# Side-chain swaps in an antibody Fv against Xenopus macrophage migration inhibitory factor

The starting design is an antibody Fv modelled against macrophage migration inhibitory factor from Xenopus laevis, with loops from both of its chains resting on a patch of target helices and loops. All structures and binding outcomes described here are computed predictions, not laboratory measurements.

Target sequence: PVFTIRTNVCRDSVPDTLLSDLTKQLAKATGKPAEYIAIHIVPDQIMSFGDSTDPCAVCSLCSIGKIGGPQNKSYTKLLCDILTKQLNIPANRVYINYYDLNAANVGWNGSTFA

Starting design: VH: QVQLVQSGAEVKKPGSSVKVSCKASGYNFLPSLISWVRQAPGQGLEWIGGILPVSGRTNYNAKFQGRVTITVDKSTTTAYMELSSLRSEDTAVYFCARQHFFIDDADSIVWGQGTTVTVSS VL: DIQMTQSPSSLSASVGDRVTITCKASQSIGFNLAWYQQKPGKAPKFLIYADESSNSGVPDRFSGSGSGTDFTLTISSLQPEDFATYFCQQLTGYPRTFGQGTKLEIK

Modelled complex:
Amino acid sequence: PVFTIRTNVCRDSVPDTLLSDLTKQLAKATGKPAEYIAIHIVPDQIMSFGDSTDPCAVCSLCSIGKIGGPQNKSYTKLLCDILTKQLNIPANRVYINYYDLNAANVGWNGSTFA
Amino acid sequence: QVQLVQSGAEVKKPGSSVKVSCKASGYNFLPSLISWVRQAPGQGLEWIGGILPVSGRTNYNAKFQGRVTITVDKSTTTAYMELSSLRSEDTAVYFCARQHFFIDDADSIVWGQGTTVTVSS
Amino acid sequence: DIQMTQSPSSLSASVGDRVTITCKASQSIGFNLAWYQQKPGKAPKFLIYADESSNSGVPDRFSGSGSGTDFTLTISSLQPEDFATYFCQQLTGYPRTFGQGTKLEIK
């Protein structure tokens, strides 16, 4: 799984431990080994949400399976809690887009997962 | 087509070691978890440990920590479980099992045929 | 360690019956639970994950439900070949513990 955060929060405000915390929590939540969790944090972006430049984030979670209605509600609660606590971004100013990928459409180690 | 073929039955004396092999075929060996599980006669399933071949990272049940070593040979797509300081209560059928993290069908988890290990004095 | 408590320990039922087997985790495991069927003298066979109504390559009469700590395996119309022992296993933490098993006997 790949989790990306795009945010207008400054780089200096991103805790050093956020990458490892996200990796650990997503491995637990998805049941996939930490070796397959990739985290990408993109701070310092020009962004608005609801015509406001207050702290916000636009995120995506891409995974081969482990995407679905009840699971996504659980992920949304987990991830929004982390973003609020660690980046001071209110949950109502976060979008998380979920993508259920086909194994044939994900490359890794010189091949696909198909 | 996915197969895990284990080595043959073993009879061992207390205090010795046993090393069971699990030959994998029909899938990409590197990204799937290989677990070792045992079942004593008439008993349930007990998870011993596992290894992720791509990284070599292992996890062991604390009950077996210090007596068990799980390894892989990537070139032969074979996993090994070695259990030392054998006791009579280690008599069991030992299984390897593979979990695929990227499919959702009956082949998502596949088991080897089992290897009977008998520890008797 | 995450404890997996399975009930009942044994169960007798007739062909055509609907049966349920439950599994309870000592802490939340989300949806990360697998169900297995084991016939005497054979290796376990993977049936279905939690919260799945079907699994390709497994009869449609098997379904899983539940999340968090409480999980159920349902066999909607029991067949003679379903005589077996059934196990759950949590896939969230290490060690990846199993329930104690449920022996299903056909009357």

Residues are numbered sequentially along each chain, not by an antibody scheme. Heavy-chain CDR-H1 and CDR-H2 cover target Pro33, Glu35, Tyr36 and Trp108, while CDR-H3 sets adjacent phenylalanines against target Lys32, Pro33, Tyr36, Ile64 and Phe113. The light-chain loops meet target Lys28, Pro70 and Gln71. Each variant is made from and compared with the baseline, the best design up to that point.

## Heavy-chain p.Asp104Glu

Heavy-chain Asp104, in CDR-H3, has no stable contact with the target, and this swap lengthens it by a methylene while keeping its charge. The variant is expected to be a weaker binder and is set aside. It yields no reliable bound structure, so contacts cannot explain the loss.

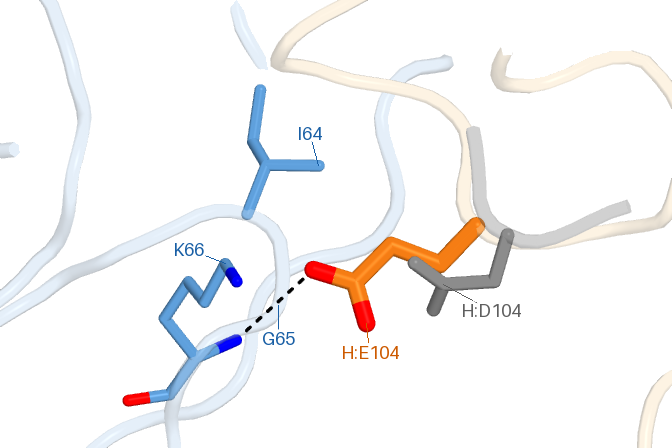
Heavy-chain p.Asp104Glu near target Ile64, Gly65 and Lys66, with the old side chain in gray, the new one in orange and target residues in blue. Only one of the repeated predictions is pictured each time, with dashes for its possible hydrogen bonds; the text goes by what most predictions agree on, which may be fewer bonds.

## Heavy-chain p.Arg57Asn + light-chain p.Asn32Leu

Heavy-chain Arg57, in CDR-H2, forms a salt bridge with target Glu35, and light-chain Asn32, in CDR-L1, hydrogen-bonds to the backbone of target Lys28. Replacing them with asparagine and leucine is predicted to weaken binding, and the baseline stands. The variant's placement is uncertain, but asparagine lacks the charge for a salt bridge and a leucine side chain cannot hydrogen-bond, so either swap could be responsible.

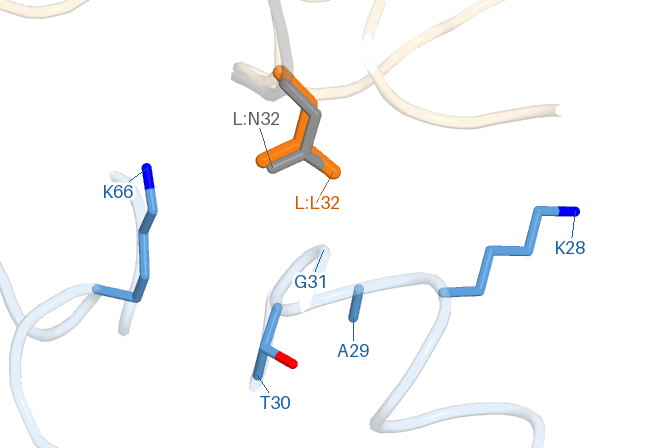
Light-chain p.Asn32Leu beside target Lys28, Ala29, Thr30, Gly31 and Lys66.

## Heavy-chain p.Leu52Asn

Heavy-chain Leu52, in CDR-H2, lies against target Pro33, Glu35 and Tyr36 and here becomes asparagine. The predicted effect is negative, so leucine stays. No dependable pose emerges, though a polar amide is plausibly a poor partner for the proline and tyrosine rings.

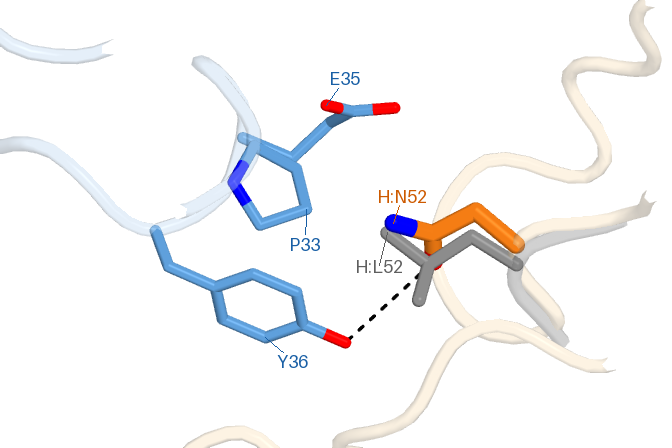
Heavy-chain p.Leu52Asn with target Pro33, Glu35 and Tyr36.

## Heavy-chain p.Phe101Thr + p.Phe102Val

Heavy-chain Phe101 touches target Lys32 and Pro33 and makes a backbone hydrogen bond to that lysine, while heavy-chain Phe102 sits against target Tyr36, Ile64 and Phe113. Exchanging them for threonine and valine is expected to hurt, and neither swap is kept. The complex cannot be modelled with confidence. Small branched side chains probably cover too little of this largely nonpolar surface, although the effects of the swaps are not separated.

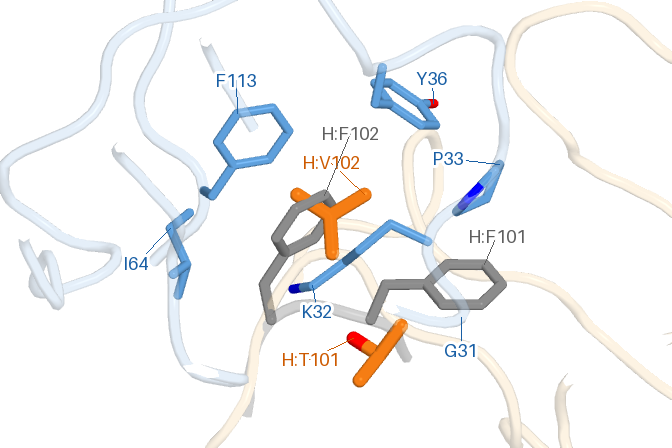
Heavy-chain p.Phe101Thr + p.Phe102Val among target Lys32, Pro33, Tyr36, Ile64 and Phe113.

## Heavy-chain p.Leu52Met

Methionine replaces heavy-chain Leu52 next to target Pro33, Glu35 and Tyr36. Predicted binding is essentially unchanged, and the baseline is retained. Methionine still touches target Pro33 and Glu35 but leaves Tyr36, which gains contact with heavy-chain Val54 and a backbone hydrogen bond from heavy-chain Leu30. That leucine also reaches target Trp108. Taken with the asparagine result, this suggests that hydrophobicity matters more than exact shape at heavy-chain position 52.

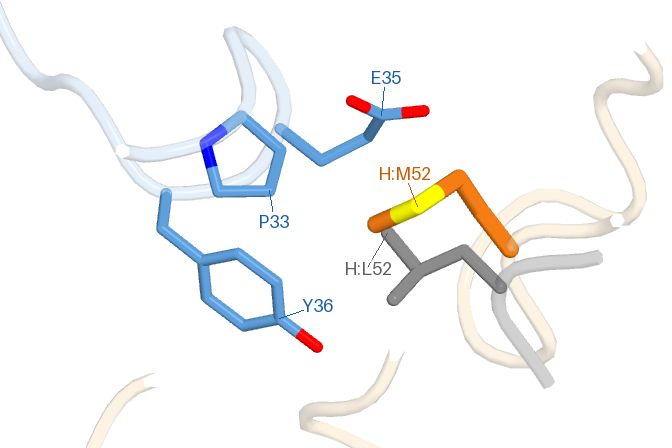
Heavy-chain p.Leu52Met with target Pro33, Glu35 and Tyr36.

## Heavy-chain p.Ser55Arg

Heavy-chain Ser55, in CDR-H2, touches and hydrogen-bonds to target Glu35. Arginine here is expected to make little difference and is not adopted. It rests against the glutamate without the hydrogen bond, and heavy-chain Arg57 now packs there too, while light-chain Asn32 loses its bond to target Lys28. Extra positive charge may add little where the glutamate already has a salt-bridge partner.

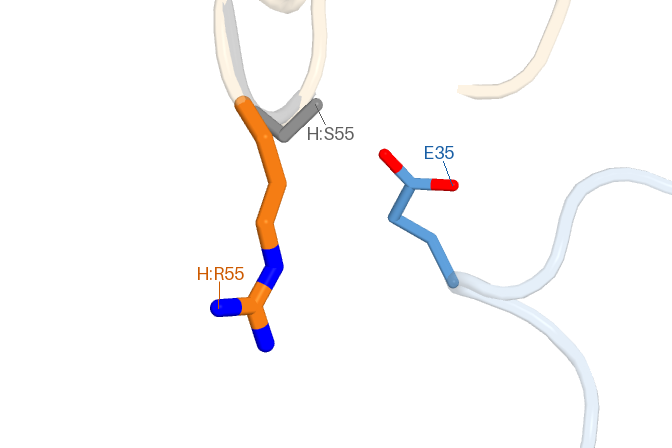
Heavy-chain p.Ser55Arg beside target Glu35.

## Light-chain p.Gly30Phe

Light-chain Gly30, in CDR-L1, makes no lasting target contact and is swapped for phenylalanine. This variant is expected to be a much stronger binder and becomes the baseline. The new ring lies against target Lys28 and Ala29 on a helix. It likely buries the alanine methyl group and the aliphatic stretch of the lysine, surface that glycine has no side chain to reach.

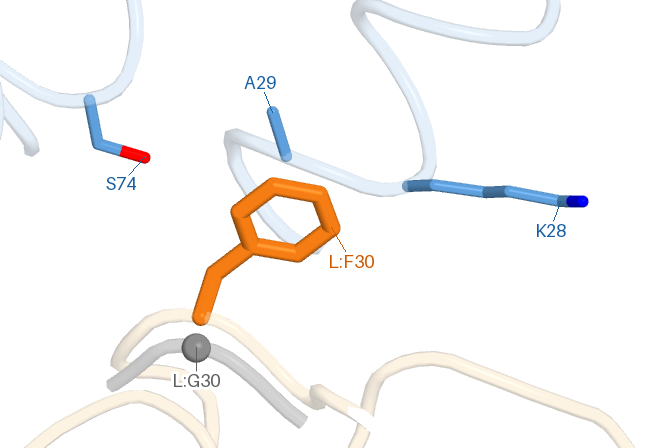
Light-chain p.Gly30Phe with target Lys28, Ala29 and Ser74.

## Heavy-chain p.Phe102Tyr + light-chain p.Phe31Met

Heavy-chain Phe102, against target Tyr36, Ile64 and Phe113, acquires a hydroxyl, and light-chain Phe31, against target Pro70 and Gln71, becomes methionine. The pair is predicted to diminish binding and is dropped.

Methionine keeps the same partners, but the tyrosine loses target Tyr36, and heavy-chain Pro31 loses target Trp108. New contacts from light-chain Phe30 to target Ser74 and from light-chain Asn32 to target Lys66 apparently do not compensate. The hydroxyl may fit poorly in a nonpolar site, though the loss of the light-chain ring could also matter.

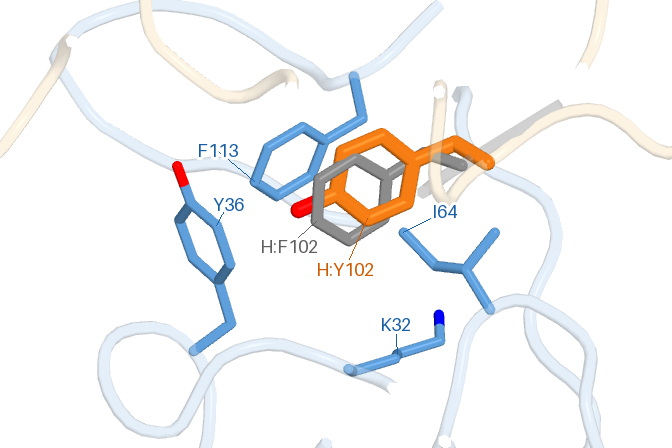
Heavy-chain p.Phe102Tyr among target Lys32, Tyr36, Ile64 and Phe113.

## Heavy-chain p.Pro31Trp + p.Phe102Leu

Heavy-chain Pro31, in CDR-H1, touches target Trp108 and makes a backbone hydrogen bond to target Tyr36, and heavy-chain Phe102 spans target Tyr36, Ile64 and Phe113. With tryptophan and leucine in their places, the predicted effect is negative, leaving the baseline as it is.

The tryptophan reaches target Tyr36, Trp108 and Phe113, while the leucine keeps only target Ile64 and Phe113. Backbone bonding to target Tyr36 shifts to heavy-chain Leu30 and Ser32, heavy-chain Leu52 loses target Glu35 and Tyr36, and heavy-chain Phe101 loses its hydrogen bond. Redistributing bulk between the loops may disturb how they sit.

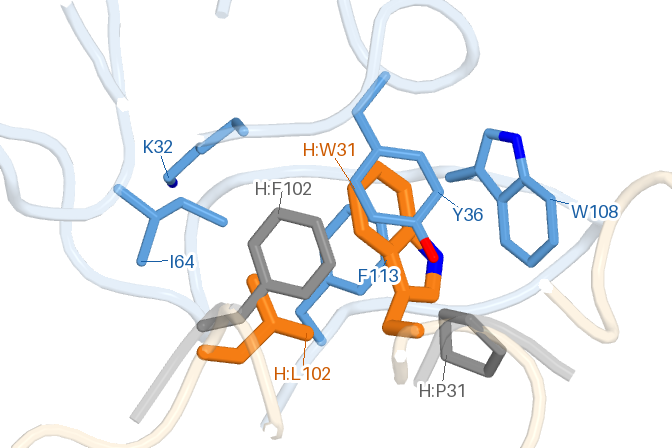
Heavy-chain p.Pro31Trp + p.Phe102Leu with target Lys32, Tyr36, Ile64, Trp108 and Phe113.

## Heavy-chain p.His100Leu + light-chain p.Thr92Glu

Heavy-chain His100, in CDR-H3, only grazes target Phe113, and light-chain Thr92, in CDR-L3, rests on target Lys28. Changing them to leucine and glutamate is predicted to weaken binding sharply, and the variant is discarded. No trustworthy complex is available to show why. A glutamate near a lysine might look attractive, but nearby opposite charges do not guarantee a useful salt bridge.

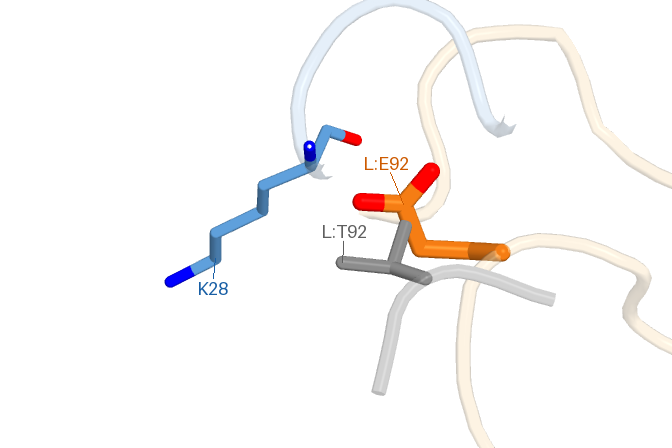
Light-chain p.Thr92Glu beside target Lys28.

## Heavy-chain p.His100Leu

Here heavy-chain His100, at the fringe of target Phe113, becomes leucine on its own. The predicted effect is about neutral, and histidine is retained. Leucine has no persistent target contact. Heavy-chain Leu30 takes over target Tyr36 and Trp108 from heavy-chain Pro31, which now touches target Phe113.

The preceding large loss therefore points to light-chain p.Thr92Glu, alone or in combination. A longer, charged side chain may be costly to bury where threonine packs.

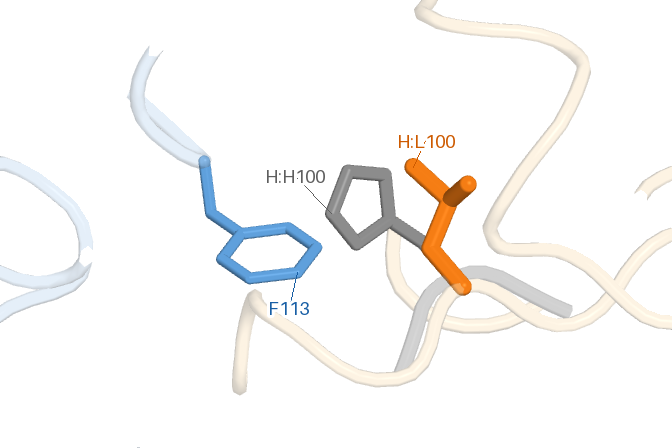
Heavy-chain p.His100Leu near target Phe113.

## Heavy-chain p.Pro31Leu + p.Asp104Glu

Heavy-chain Pro31 contacts target Trp108 and bonds through its backbone to target Tyr36, whereas heavy-chain Asp104 has no regular partner. Swapping them for leucine and glutamate is predicted to boost binding, and both swaps enter the baseline.

Heavy-chain Leu31 lies across target Trp108 and Phe113, and heavy-chain Glu104 hydrogen-bonds to the backbone of target Lys66. Heavy-chain Leu30 now supplies the backbone bond to target Tyr36 and also touches target Trp108. Heavy-chain Leu52 gives up target Glu35 and Tyr36, while heavy-chain Val54 picks up the glutamate. Either better coverage of the aromatic rings or the new hydrogen bond could explain the gain.

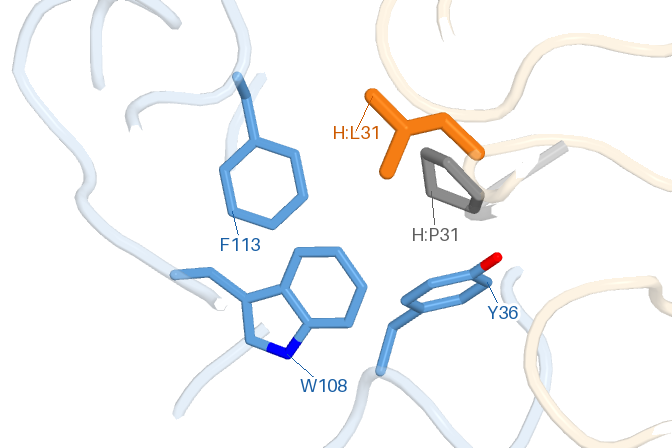
Heavy-chain p.Pro31Leu with target Tyr36, Trp108 and Phe113.

## Heavy-chain p.Leu30Ile + p.Phe102Tyr

Heavy-chain Leu30, which engages target Tyr36 and Trp108, becomes isoleucine, and heavy-chain Phe102, against target Tyr36, Ile64 and Phe113, becomes tyrosine. The result is expected to be a weaker binder and is not carried forward.

Isoleucine preserves the leucine's contacts, but tyrosine again loses target Tyr36. Heavy-chain Phe101 also loses that residue and its bond to target Lys32, and heavy-chain Leu31 leaves target Trp108, although light-chain Thr92 gains a bond to the target Lys28 backbone. The recurring pattern casts suspicion on the hydroxyl without isolating it.

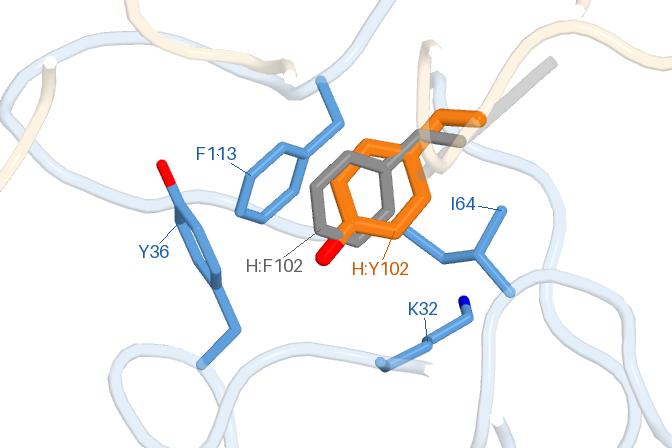
Heavy-chain p.Phe102Tyr with target Lys32, Tyr36, Ile64 and Phe113.

## Heavy-chain p.Leu31Phe + p.Phe101Met

Heavy-chain Leu31 covers target Trp108 and Phe113, and heavy-chain Phe101 lies along target Lys32, Pro33 and Tyr36. Introducing phenylalanine and methionine, respectively, is expected to hurt, so the baseline holds. Most contacts survive, including the backbone bond to target Lys32, but methionine does not pack against that lysine. A flexible chain may replace the flat ring poorly, or phenylalanine may be too bulky at heavy-chain position 31.

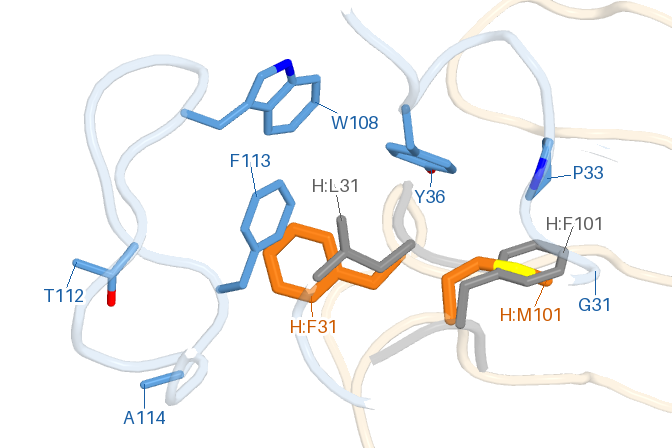
Heavy-chain p.Leu31Phe + p.Phe101Met among target Pro33, Tyr36, Trp108 and Phe113.

## Heavy-chain p.Glu104Asp

Heavy-chain Glu104, hydrogen-bonded to the backbone of target Lys66, returns to aspartate. Binding is predicted to stay about the same, and glutamate remains in the baseline. The shorter side chain loses the bond at no clear cost, which suggests that heavy-chain p.Pro31Leu provides most of the earlier paired gain. Since glutamate is unfavorable in the starting design, its effect seems to depend on context.

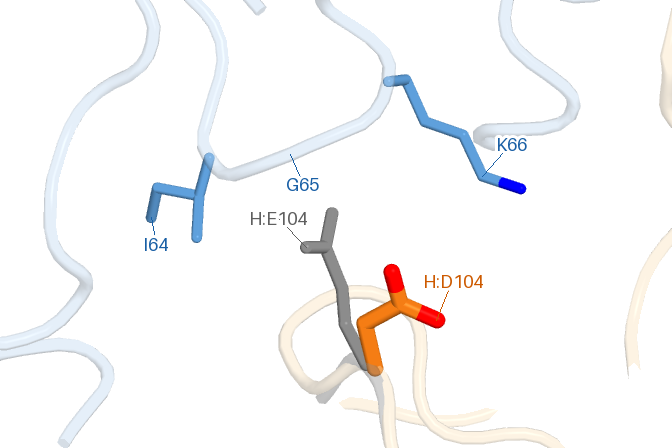
Heavy-chain p.Glu104Asp near target Ile64, Gly65 and Lys66.

## Heavy-chain p.Leu31Val + p.Phe101Tyr

Valine replaces heavy-chain Leu31 at target Trp108 and Phe113, and tyrosine replaces heavy-chain Phe101 at target Lys32, Pro33 and Tyr36. Together they are predicted to diminish binding, and neither is kept. Valine loses target Trp108 and tyrosine loses target Tyr36, while heavy-chain Glu104 adds packing against target Lys66. Valine's shorter reach and the added hydroxyl are both plausible causes.

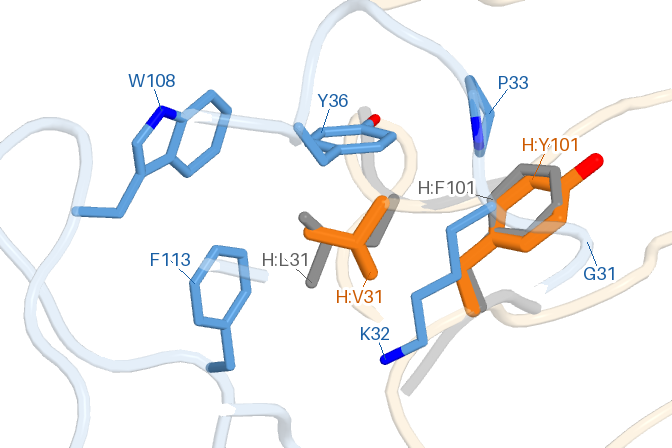
Heavy-chain p.Leu31Val + p.Phe101Tyr with target Lys32, Pro33, Tyr36, Trp108 and Phe113.

## Heavy-chain p.Phe29Ile + light-chain p.Glu52Ser

Neither heavy-chain Phe29, in CDR-H1, nor light-chain Glu52, in CDR-L2, consistently touches the target. Replacing them with isoleucine and serine is expected to help slightly, and both swaps join the baseline. The new residues make no stable target contact either, so the contacts leave this small gain unexplained.

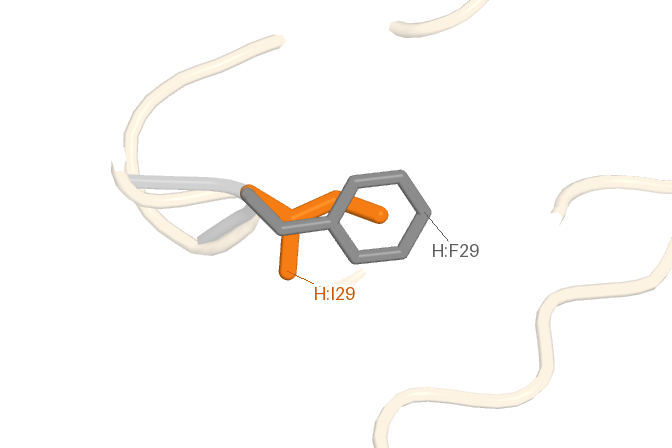
Heavy-chain p.Phe29Ile, with no target residue near enough to be drawn.

## The resulting design and what the target favors

The best design overall carries heavy-chain p.Phe29Ile + p.Pro31Leu + p.Asp104Glu and light-chain p.Gly30Phe + p.Glu52Ser. It is expected to be a far stronger binder than the start, and its interface is modelled with confidence.

Final design: VH: QVQLVQSGAEVKKPGSSVKVSCKASGYNILLSLISWVRQAPGQGLEWIGGILPVSGRTNYNAKFQGRVTITVDKSTTTAYMELSSLRSEDTAVYFCARQHFFIEDADSIVWGQGTTVTVSS VL: DIQMTQSPSSLSASVGDRVTITCKASQSIFFNLAWYQQKPGKAPKFLIYADSSSNSGVPDRFSGSGSGTDFTLTISSLQPEDFATYFCQQLTGYPRTFGQGTKLEIK

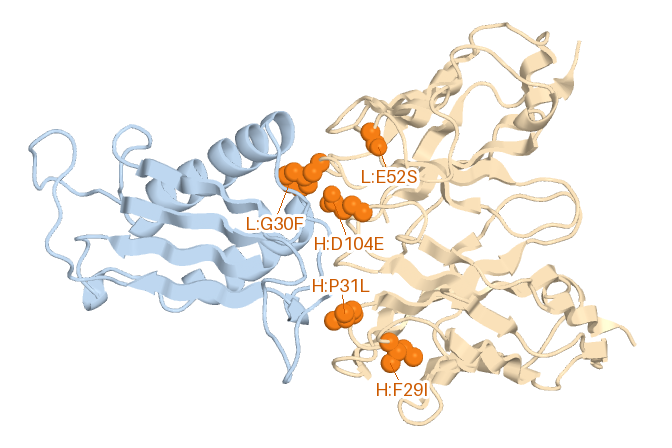
The whole final complex, with the target in pale blue, the binder in pale orange and side chains that differ from the start as orange spheres.

The predictions favor well-fitted hydrophobic coverage of this target. The clearest support is for phenylalanine at light-chain position 30, over target Lys28 and Ala29, and for leucine at heavy-chain position 31, across target Trp108 and Phe113. They also favor keeping heavy-chain Phe101 and Phe102 against target Pro33, Tyr36, Ile64 and Phe113, and leucine or methionine at heavy-chain position 52, beside target Pro33. Light-chain Phe31 extends the coverage to target Pro70 and Gln71.

The favored design surrounds this packing with polar contacts. Heavy-chain Arg57 and Ser55 pair with target Glu35, light-chain Asn32 bonds to the backbone of target Lys28 and Ala29, and the backbones of heavy-chain Leu30 and Phe101 bond to target Tyr36 and Lys32. Either acidic residue serves at heavy-chain position 104 once light-chain Phe30 and heavy-chain Leu31 are present.

The predictions argue against asparagine at heavy-chain position 52, against losing heavy-chain Arg57 and light-chain Asn32 together, and probably against glutamate at light-chain position 92. On the evidence of paired swaps only, they also favor avoiding valine or aromatic residues at heavy-chain position 31 and leaving both CDR-H3 phenylalanines in place, even when the alternative is as similar as tyrosine.